Researcher: A phenylalanine on a target loop stands out at this site, beside a helical surface that mixes hydrophobic side chains with arginines and a lysine. The target is an HTH araC/xylS-type domain-containing protein from Actinomycetes, and the binder is an 87-residue minibinder.

Target sequence: MVEAMHDNLGDSFTADDMARTAVFSKYHFIRLFRQTTGVTPGRFLAALRIQEAQRLLLATDLSVAEISQRVGYASVGTFSSRFKLRVGLSPSAYREQACSSGTA

Starting binder: PTELERAQRARQRYGRQIERALRRIIRLIRRGASAAALRRAERRLVRILRRARPVARIVFAGEPPSSDDDEEDKEVLRILERAGFNQ

Co-folded model of the target and the binder:
């Protein structure tokens, strides 16, 4: 919001009054994010979740279901589908690939 | 180490910065903070997003548009609502 109205000398109108009517909304955030980065916040969030899931799969013993919940998916099925789409392997196969390399 | 691998690491750092900036904005809204405070917090978020733009270009360069982009953003909206961002 522009501060031009803070020059009002009366006590009945202030910059704070303007702010209470110009709310930063979650919908404004969505548009701002897309316009500024060129990517939707949903795609950005999904990519972050998958990257963290890859780390947990390799660094911990947590089950796929536990990892799904930790990175924010309500459903293991949704998680597994999104993981395979972005990584090219299911979460189990991704972990197995790394563990097979190190089993010797 | 490739440019893609460096960009993926930077994406994680910007993700954390974006989350912190959003949590600050949500806190300010819940407290009824002044317009000036909210605008300063928004400018900080915009600066972070601008720095993340080149990284986003690299990381998402090969990805086709998803038919479910709107559904993914609905998930973000639900997350923000649970965090207290109700408008």
């Amino acid at each position: 919001m522009v501060e031009a109205m803070h020059d009002n000398l009366g006590d009945s109108f202030t910059a704070d009054d303007m702010a209470r009517t110009a709310v930063f909304s979650k919908y404004h955030f969505i548009r701002l994010f897309r316009q500024t980065t060129g990517v939707t916040p949903g795609r950005f969030l999904a990519a972050l979740r998958i990257q963290e899931a890859q780390r947990l799969l390799l660094a911990t013993d947590l089950s796929v279901a536990e990892i799904s919940q930790r990175v924010g998916y309500a459903s293991v099925g949704t998680f597994s589908s999104r993981f395979k789409l972005r990584v090219g392997l299911s979460p189990s196969a991704y972990r197995e690939q790394a563990c097979s390399s190190g089993t010797a | 180490p490739t440019e893609l691998e460096r960009a993926q690491r930077a994406r994680q750092r910007y993700g954390r910065q974006i989350e912190r900036a959003l949590r600050r904005i949500i806190r300010l809204i819940r407290r009824g903070a002044s317009a000036a405070a909210l605008r300063r917090a928004e400018r900080r978020l915009v600066r972070i997003l601008r720095r993340a733009r080149p990284v986003a270009r690299i990381v998402f360069a090969g990805e086709p548009p998803s038919s479910d982009d709107d559904e993914e953003d609905k998930e973000v909206l639900r997350i923000l609502e649970r965090a207290g961002f109700n408008q």

Modeller: All structures and binding effects here are computational predictions, with no experimental measurements behind them. Each trial is compared with the parent, the best design up to that point.

Researcher: How does the variant with L22H and S66Y compare with the parent in affinity?

Modeller: It is predicted to fall far short, with no reliable binding arrangement. Binder Leu22, in helix 1, rests against target Phe29, while Ser66, in a loop, only grazes target Arg43. A polar histidine may suit that aromatic contact poorly, or tyrosine may crowd the loop. The pairing leaves the cause open.

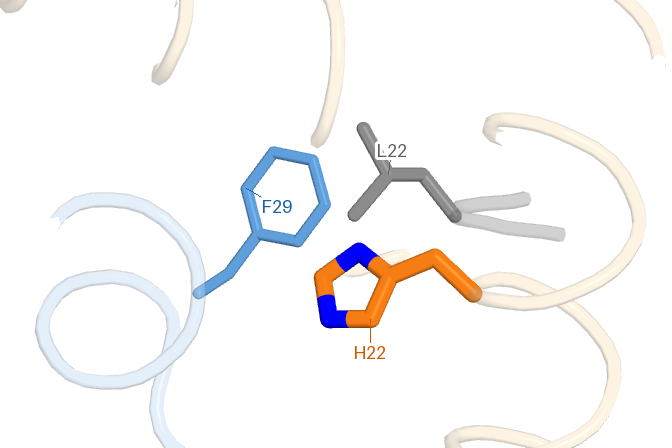
L22H beside target Phe29, with the old side chain in gray, the new one in orange and target residues in blue. These views use one predicted model apiece and draw its polar contacts as dashes; a bond that most other predictions lack is treated as absent in the text.

Researcher: Judge F60W, D69W and E81Q together: does binding drop?

Modeller: Yes, predicted binding drops steeply, and the binder's placement becomes uncertain. In the parent, Phe60 of helix 2 lies against target Val39, Arg43, Phe44 and Ala47. Helix 3 supplies salt bridges from Asp69 to target Arg43 and from Glu81 to target Lys26. The mutations remove those charges and add considerable bulk, and either could be costly.

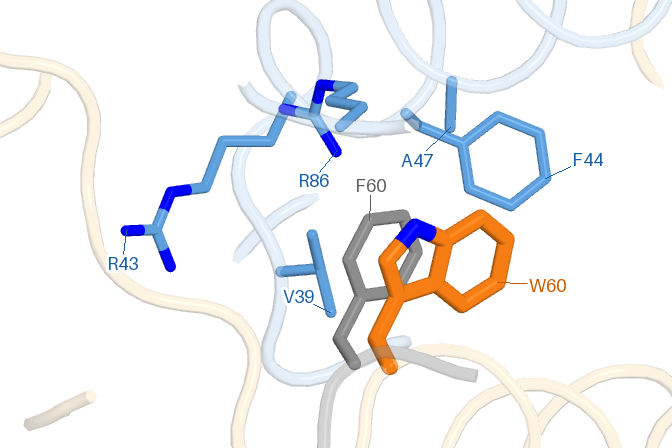
F60W laid onto the parent's pose, with target Val39, Arg43, Phe44, Ala47 and Arg86.

Researcher: Sort L22I into one of three bins: stronger binder, weaker binder, or no change.

Modeller: A much weaker binder, by prediction, with no dependable pose. Isoleucine is as hydrophobic as leucine, but it branches closer to the backbone and is less comfortable in a helix. I infer that the contact with target Phe29 depends on leucine's shape, which histidine also lacks.

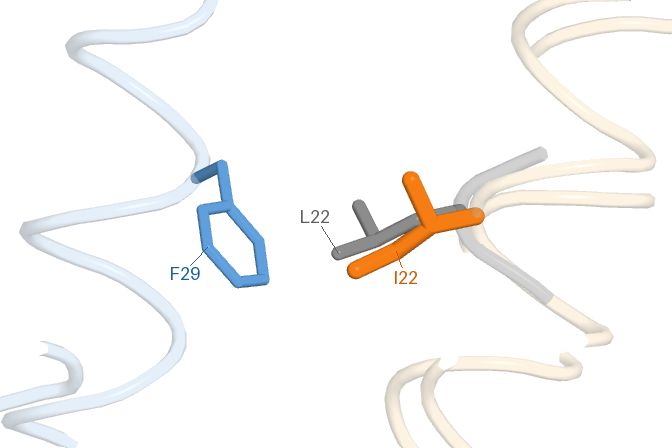
L22I laid onto the parent's pose, next to target Phe29.

Researcher: Is R9I with R50F likely to harm binding?

Modeller: Yes, the pair is predicted to be harmful, and no trustworthy complex emerges. Binder Arg9, in helix 1, just brushes target Gln51, and Arg50, in helix 2, leans on target Thr36. Both become hydrophobic beside polar partners, which may be a poor match, though their effects cannot be separated.

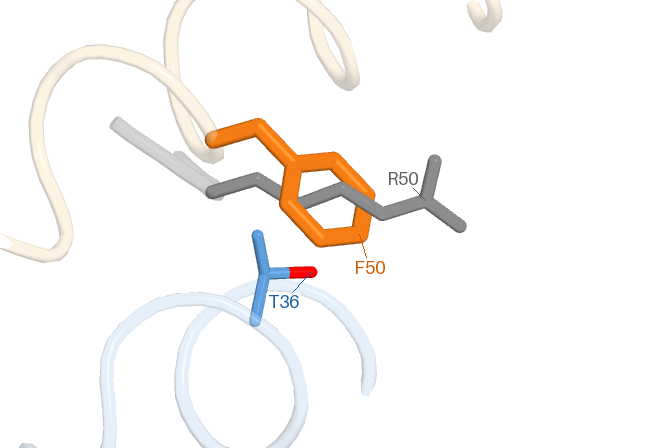
R50F near target Thr36.

Researcher: How does L77H measure up to the parent?

Modeller: It falls short in predicted affinity, and its docking is unresolved. Binder Leu77, in helix 3, nestles among target Lys26, Tyr27 and Ile30. Lysine's long carbon chain makes this patch more hydrophobic than its charge suggests, so a flat, polar imidazole probably fills it less well.

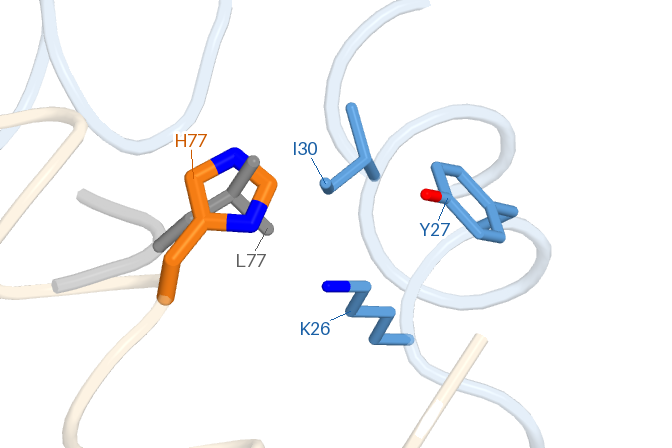
L77H among target Lys26, Tyr27 and Ile30.

Researcher: Does binding drop with A35R and E75R?

Modeller: Yes, it drops sharply in the prediction, leaving no settled pose. Binder Ala35, in helix 2, has only a glancing contact with target Asp16. Glu75, in helix 3, forms a salt bridge with target Arg49, so an arginine there would swap attraction for repulsion. That is a plausible cause, although A35R may contribute.

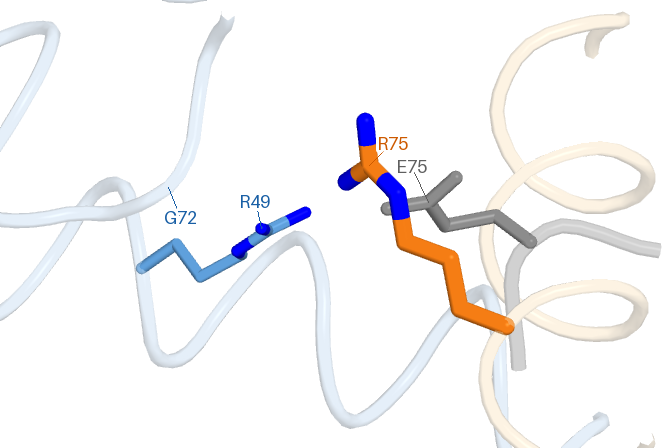
E75R with target Arg49 and Gly72.

Researcher: Which bin does I18K with P65F belong in?

Modeller: Weaker binder, by a wide predicted margin and without a convincing pose. Binder Ile18, in helix 1, sits against target Phe33 and Phe44, where a lysine's charge would be hard to bury. Pro65 only skims target Arg43, but replacing it could loosen the binder's loop. Either mutation could be responsible.

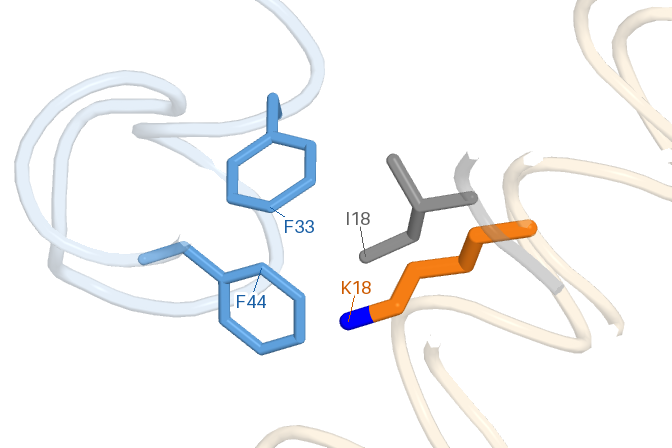
I18K beside target Phe33 and Phe44.

Researcher: Is the combination of R50K, E72S and I79V likely to be harmful?

Modeller: Yes, it is predicted to be very harmful, and the geometry of the complex is in doubt. Binder Glu72, in helix 3, covers target Gly42 and pairs with target Arg82, and serine offers neither that reach nor that charge. The other mutations shorten Arg50, against target Thr36, and Ile79, at the fringe of target Leu45 and Arg49. The combined trimming may leave too little contact.

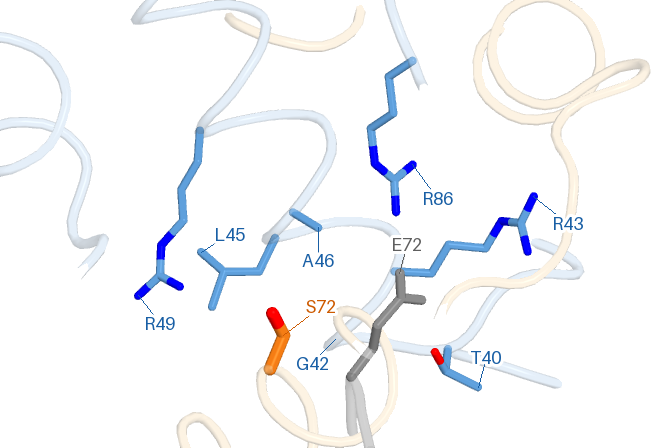
E72S with nearby target residues, including Gly42, Arg43, Ala46 and Arg49.

Researcher: How does F60Y compare with the parent in affinity?

Modeller: It is predicted to outperform the parent and takes its place. The binder's ring leaves target Val39, Arg43, Phe44 and Ala47 and lies against target Arg86. Tyrosine's hydroxyl may suit this partly polar edge, with less bulk than the tryptophan tried earlier. Binder Gln12 also gains a hydrogen bond to the backbone of target Leu48, while binder Val76 loses touch with target Ile30. The benefit may therefore be spread across the interface.

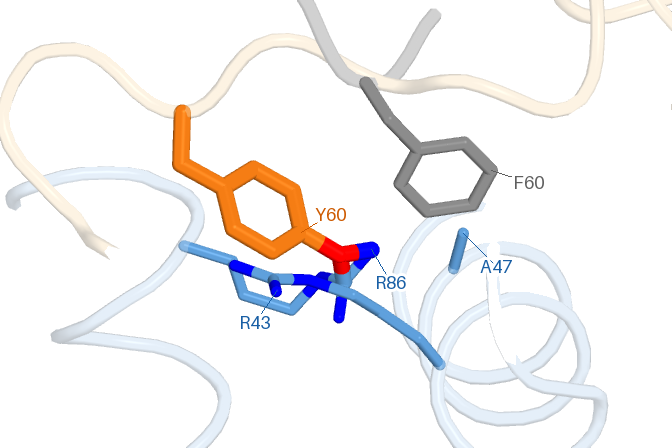
F60Y with the old binder laid onto the new pose, showing target Arg43, Ala47 and Arg86.

Researcher: Judge E42I, A52L and E72L together: does binding drop?

Modeller: No, predicted binding climbs, and this becomes the parent, keeping Tyr60. In helix 2, Ile42 gives up glutamate's hydrogen bond to target His28, retains target Phe24 and adds Ala15 and Met18. Leu52 reaches target Thr37 and Phe44, where alanine had no lasting contact. In helix 3, Leu72 loses the salt bridge to target Arg82 but covers Gly42 and Ala46.

The pose shifts too, moving binder Tyr60 from target Arg86 back to Val39. Broader hydrophobic coverage probably helps, but no single mutation can take the credit.

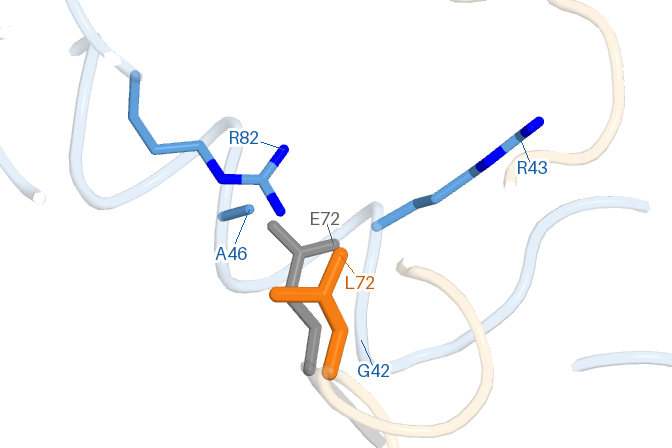
E72L with target Gly42, Arg43, Ala46 and Arg82.

Researcher: Is L52N a stronger binder, a weaker binder, or no change?

Modeller: A far weaker binder in the prediction, with no secure placement. Asparagine is close to leucine in size, but brings a polar amide to the spot facing target Thr37 and Phe44. Burying it without hydrogen-bond partners would be costly, which suggests that binder position 52 needs to stay nonpolar.

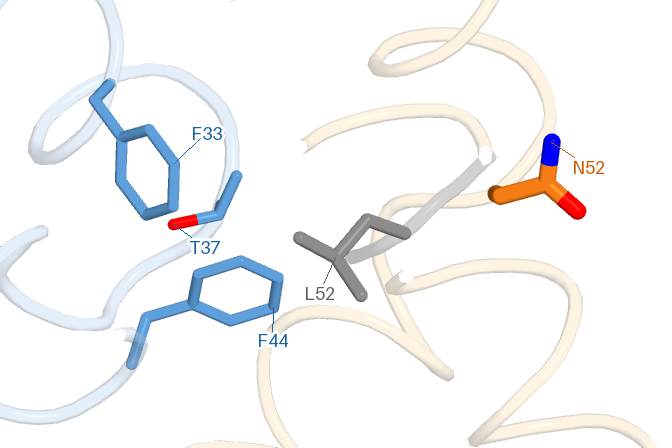
L52N laid onto the parent's pose, with target Phe33, Thr37 and Phe44.

Researcher: Are I42V, R53Y and F85E together likely to hurt binding?

Modeller: Yes, severe harm is predicted, and no clear binding mode remains. Valine shortens binder Ile42's reach toward target Ala15, Met18 and Phe24. Tyrosine replaces Arg53 of helix 2, which touches target Thr37 and hydrogen-bonds to the backbone of Thr36. Glutamate removes the Phe85 ring, in the binder's tail, from target Phe24, Ser25 and Lys26. Any of these could matter.

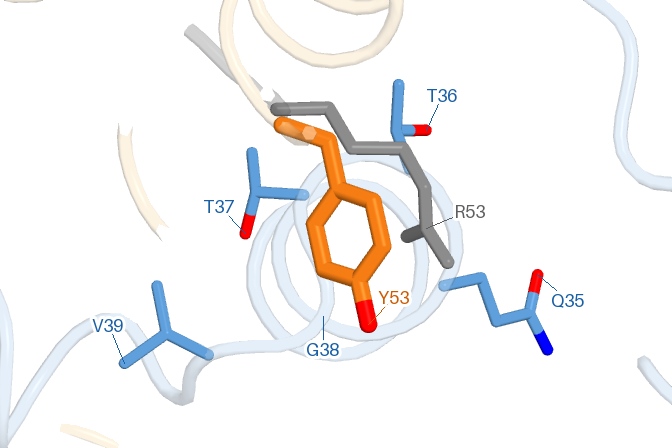
R53Y laid onto the parent's pose, beside target Gln35 through Val39.

Researcher: Where does A56K stand against the parent?

Modeller: It falls well short in predicted affinity, and its pose cannot be trusted. Binder Ala56, in helix 2, makes only light contact with target Thr37 and Val39. A light contact need not mean spare room, and a long, charged lysine may simply not fit there.

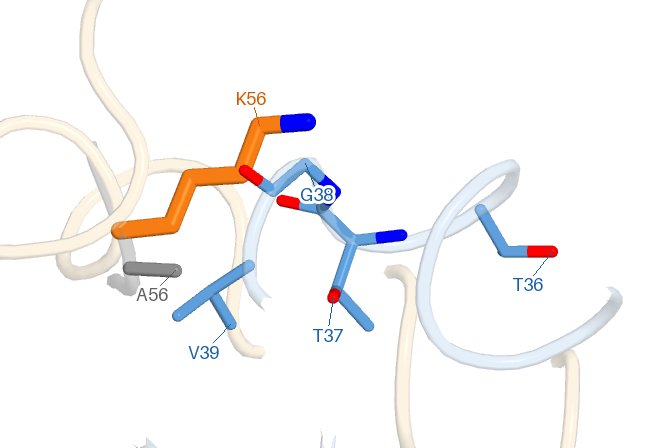
A56K laid onto the parent's pose, with target Thr36, Thr37, Gly38 and Val39.

Researcher: Does binding drop with E63W?

Modeller: Yes, it is predicted to drop. Binder Glu63, in the loop, only skirts target Arg43 and Arg86. Tryptophan spreads over both, reaches target Ala46 and Ala47, and makes a backbone hydrogen bond to Arg43. Elsewhere, binder Tyr60 gains contact with target Phe44, but binder Asp73 loses its salt bridge to target Arg34 and its contact with Pro41. Those losses, or the missing negative charge near the arginines, may outweigh the added surface.

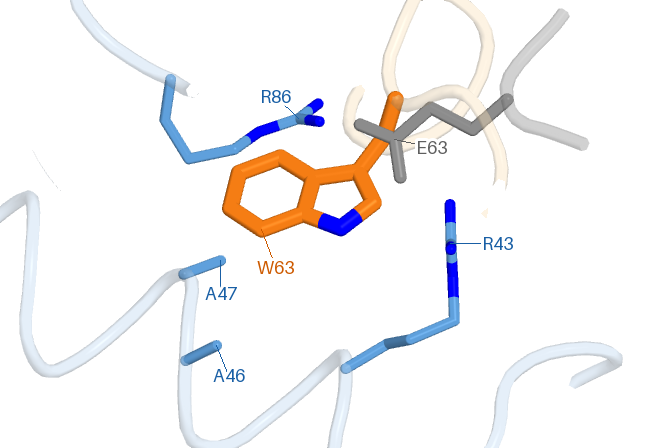
E63W among target Arg43, Ala46, Ala47 and Arg86.

Researcher: Sort N86Y: stronger, weaker, or no change?

Modeller: Essentially no predicted change, so the parent stays. Asn86, in the binder's tail, hardly meets target Lys26. Tyr86 makes a backbone hydrogen bond to it, and binder Glu63 gains a salt bridge to target Arg86. A backbone bond needs no aromatic ring, which may be why tyrosine adds so little.

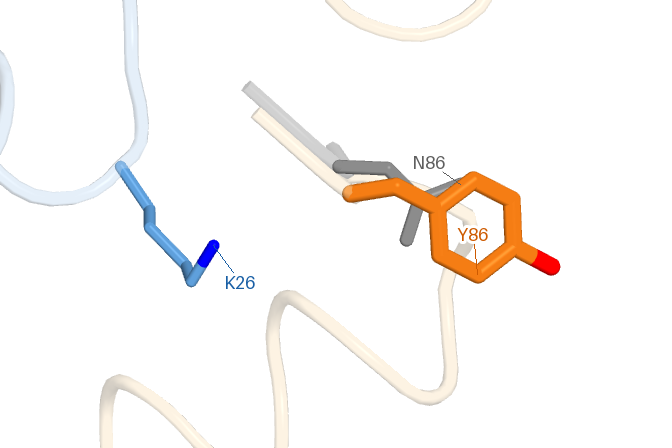
N86Y near target Lys26.

Researcher: Is A56G likely to be harmful?

Modeller: Yes, it is predicted to do substantial harm, leaving the binder without a well-defined position. Glycine removes the methyl group near target Thr37 and Val39 and tends to destabilize helices. Taken with the lysine result, this suggests that binder position 56 needs a small side chain that supports the helix.

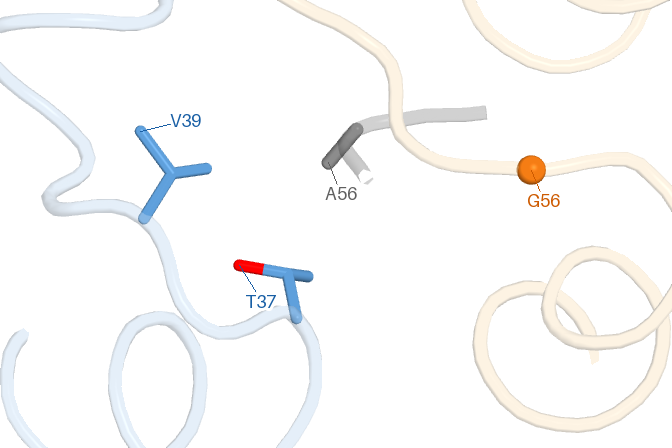
A56G laid onto the parent's pose, with target Thr37 and Val39.

Researcher: How does the variant with R11M, I42H and F85L compare?

Modeller: It matches the parent closely in predicted affinity and is not carried forward. In binder helix 1, Met11 keeps target Phe44 but loses arginine's contact with Leu48 and hydrogen bond to Gln51. His42 retains isoleucine's partners, adds target Thr14 and hydrogen-bonds to target His28. Leu85 holds target Phe24 and Lys26 but lets go of Ser25. Gains and losses may cancel, or each mutation may matter little.

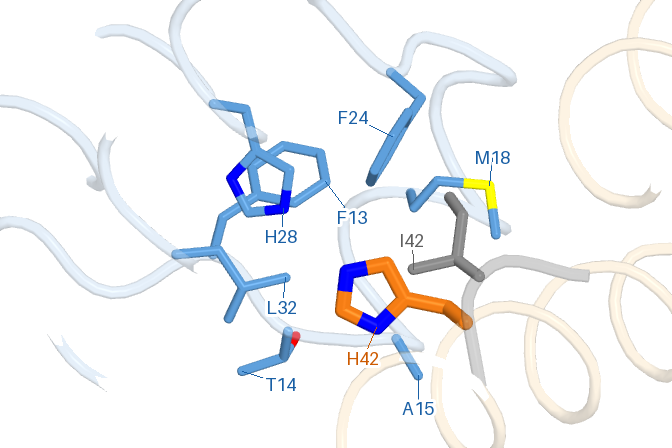
I42H with surrounding target residues, including Thr14, Ala15, Met18, Phe24 and His28.

Researcher: Judge L22I with R53Q: does binding drop?

Modeller: Yes, the predicted drop is large. Binder Ile22 loses target Phe29 and only grazes Phe33. Gln53 loses the hydrogen bond to the backbone of target Thr36 and keeps just faint contact with Thr36 and Thr37. Binder Asp73 also parts from target Arg34. L22I alone was predicted to be very damaging in the starting design, so the cost of R53Q remains unclear.

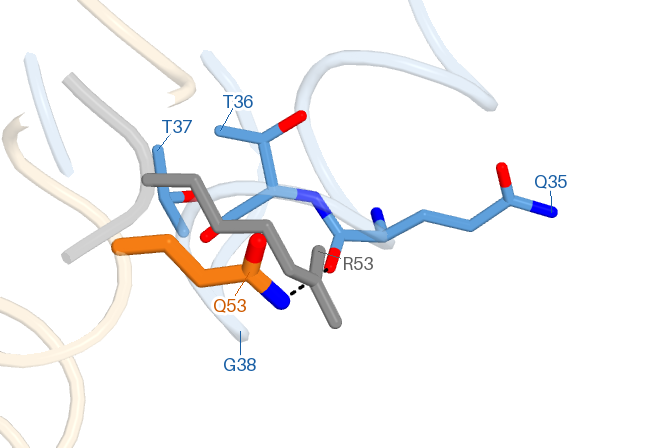
R53Q beside target Gln35, Thr36, Thr37 and Gly38.

Researcher: Which bin suits Q8K with F85W?

Modeller: Stronger binder, according to the prediction, and it becomes the parent. Lys8, in binder helix 1, keeps the backbone hydrogen bond that glutamine made to target Gln51. Trp85 retains target Phe24, Ser25 and Lys26, extends to Phe29 and hydrogen-bonds to the backbone of Phe24. Indole offers both a broader face and an NH donor, making it the likelier contributor, though the mutations are not tested separately.

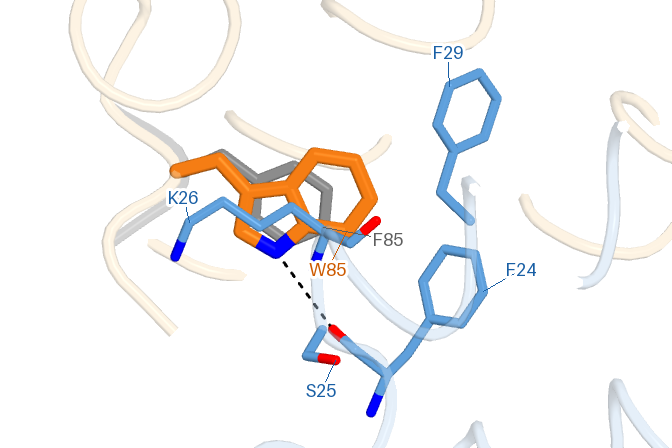
F85W with target Phe24, Ser25, Lys26 and Phe29.

Researcher: Which design is best overall?

Modeller: That last variant, which carries Q8K, E42I, A52L, F60Y, E72L and F85W. It is predicted to bind far better than the starting design, with a confidently modelled interface.

Final binder: PTELERAKRARQRYGRQIERALRRIIRLIRRGASAAALRRAIRRLVRILRRLRPVARIVYAGEPPSSDDDELDKEVLRILERAGWNQ

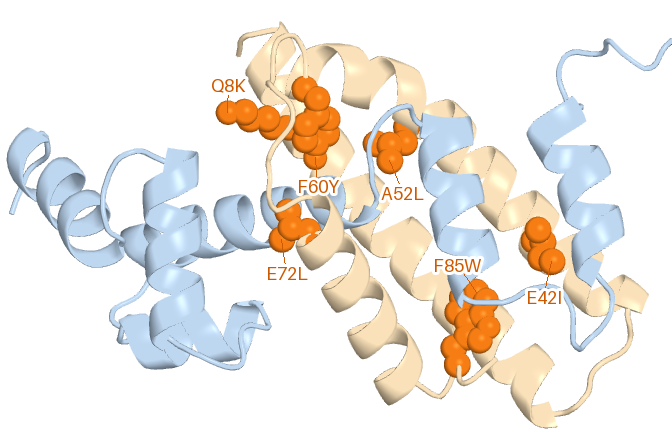
The whole final complex, with the target in pale blue, the binder in pale orange and side chains that differ from the start as orange spheres.

Researcher: What does this target want from a binder?

Modeller: The predictions favor well-fitted hydrophobic side chains over the target's aromatic surface. Single mutations support binder Leu22 against target Phe29, Leu52 against Thr37 and Phe44, and Leu77 against Lys26, Tyr27 and Ile30. They also support a small alanine at binder position 56 and tyrosine at 60. Combined mutations give less direct support for binder Ile18 on target Phe33 and Phe44, Leu72 over Gly42 and Ala46, and Trp85 beside Phe24 and Phe29. Binder position 42 appears to accept either isoleucine or histidine.

Around that core, the modelled interface pairs binder Asp69, Glu75 and Glu81 with target Arg43, Arg49 and Lys26, respectively. Binder Arg53 bonds to the backbone of target Thr36, although none of these polar contacts is tested alone. The predictions argue against polar or charged groups in the hydrophobic core, isoleucine at binder position 22, lysine or glycine at 56, and probably positive charge facing target Arg49. They also warn against adding bulk just to gain contacts, as with tryptophan at binder position 63.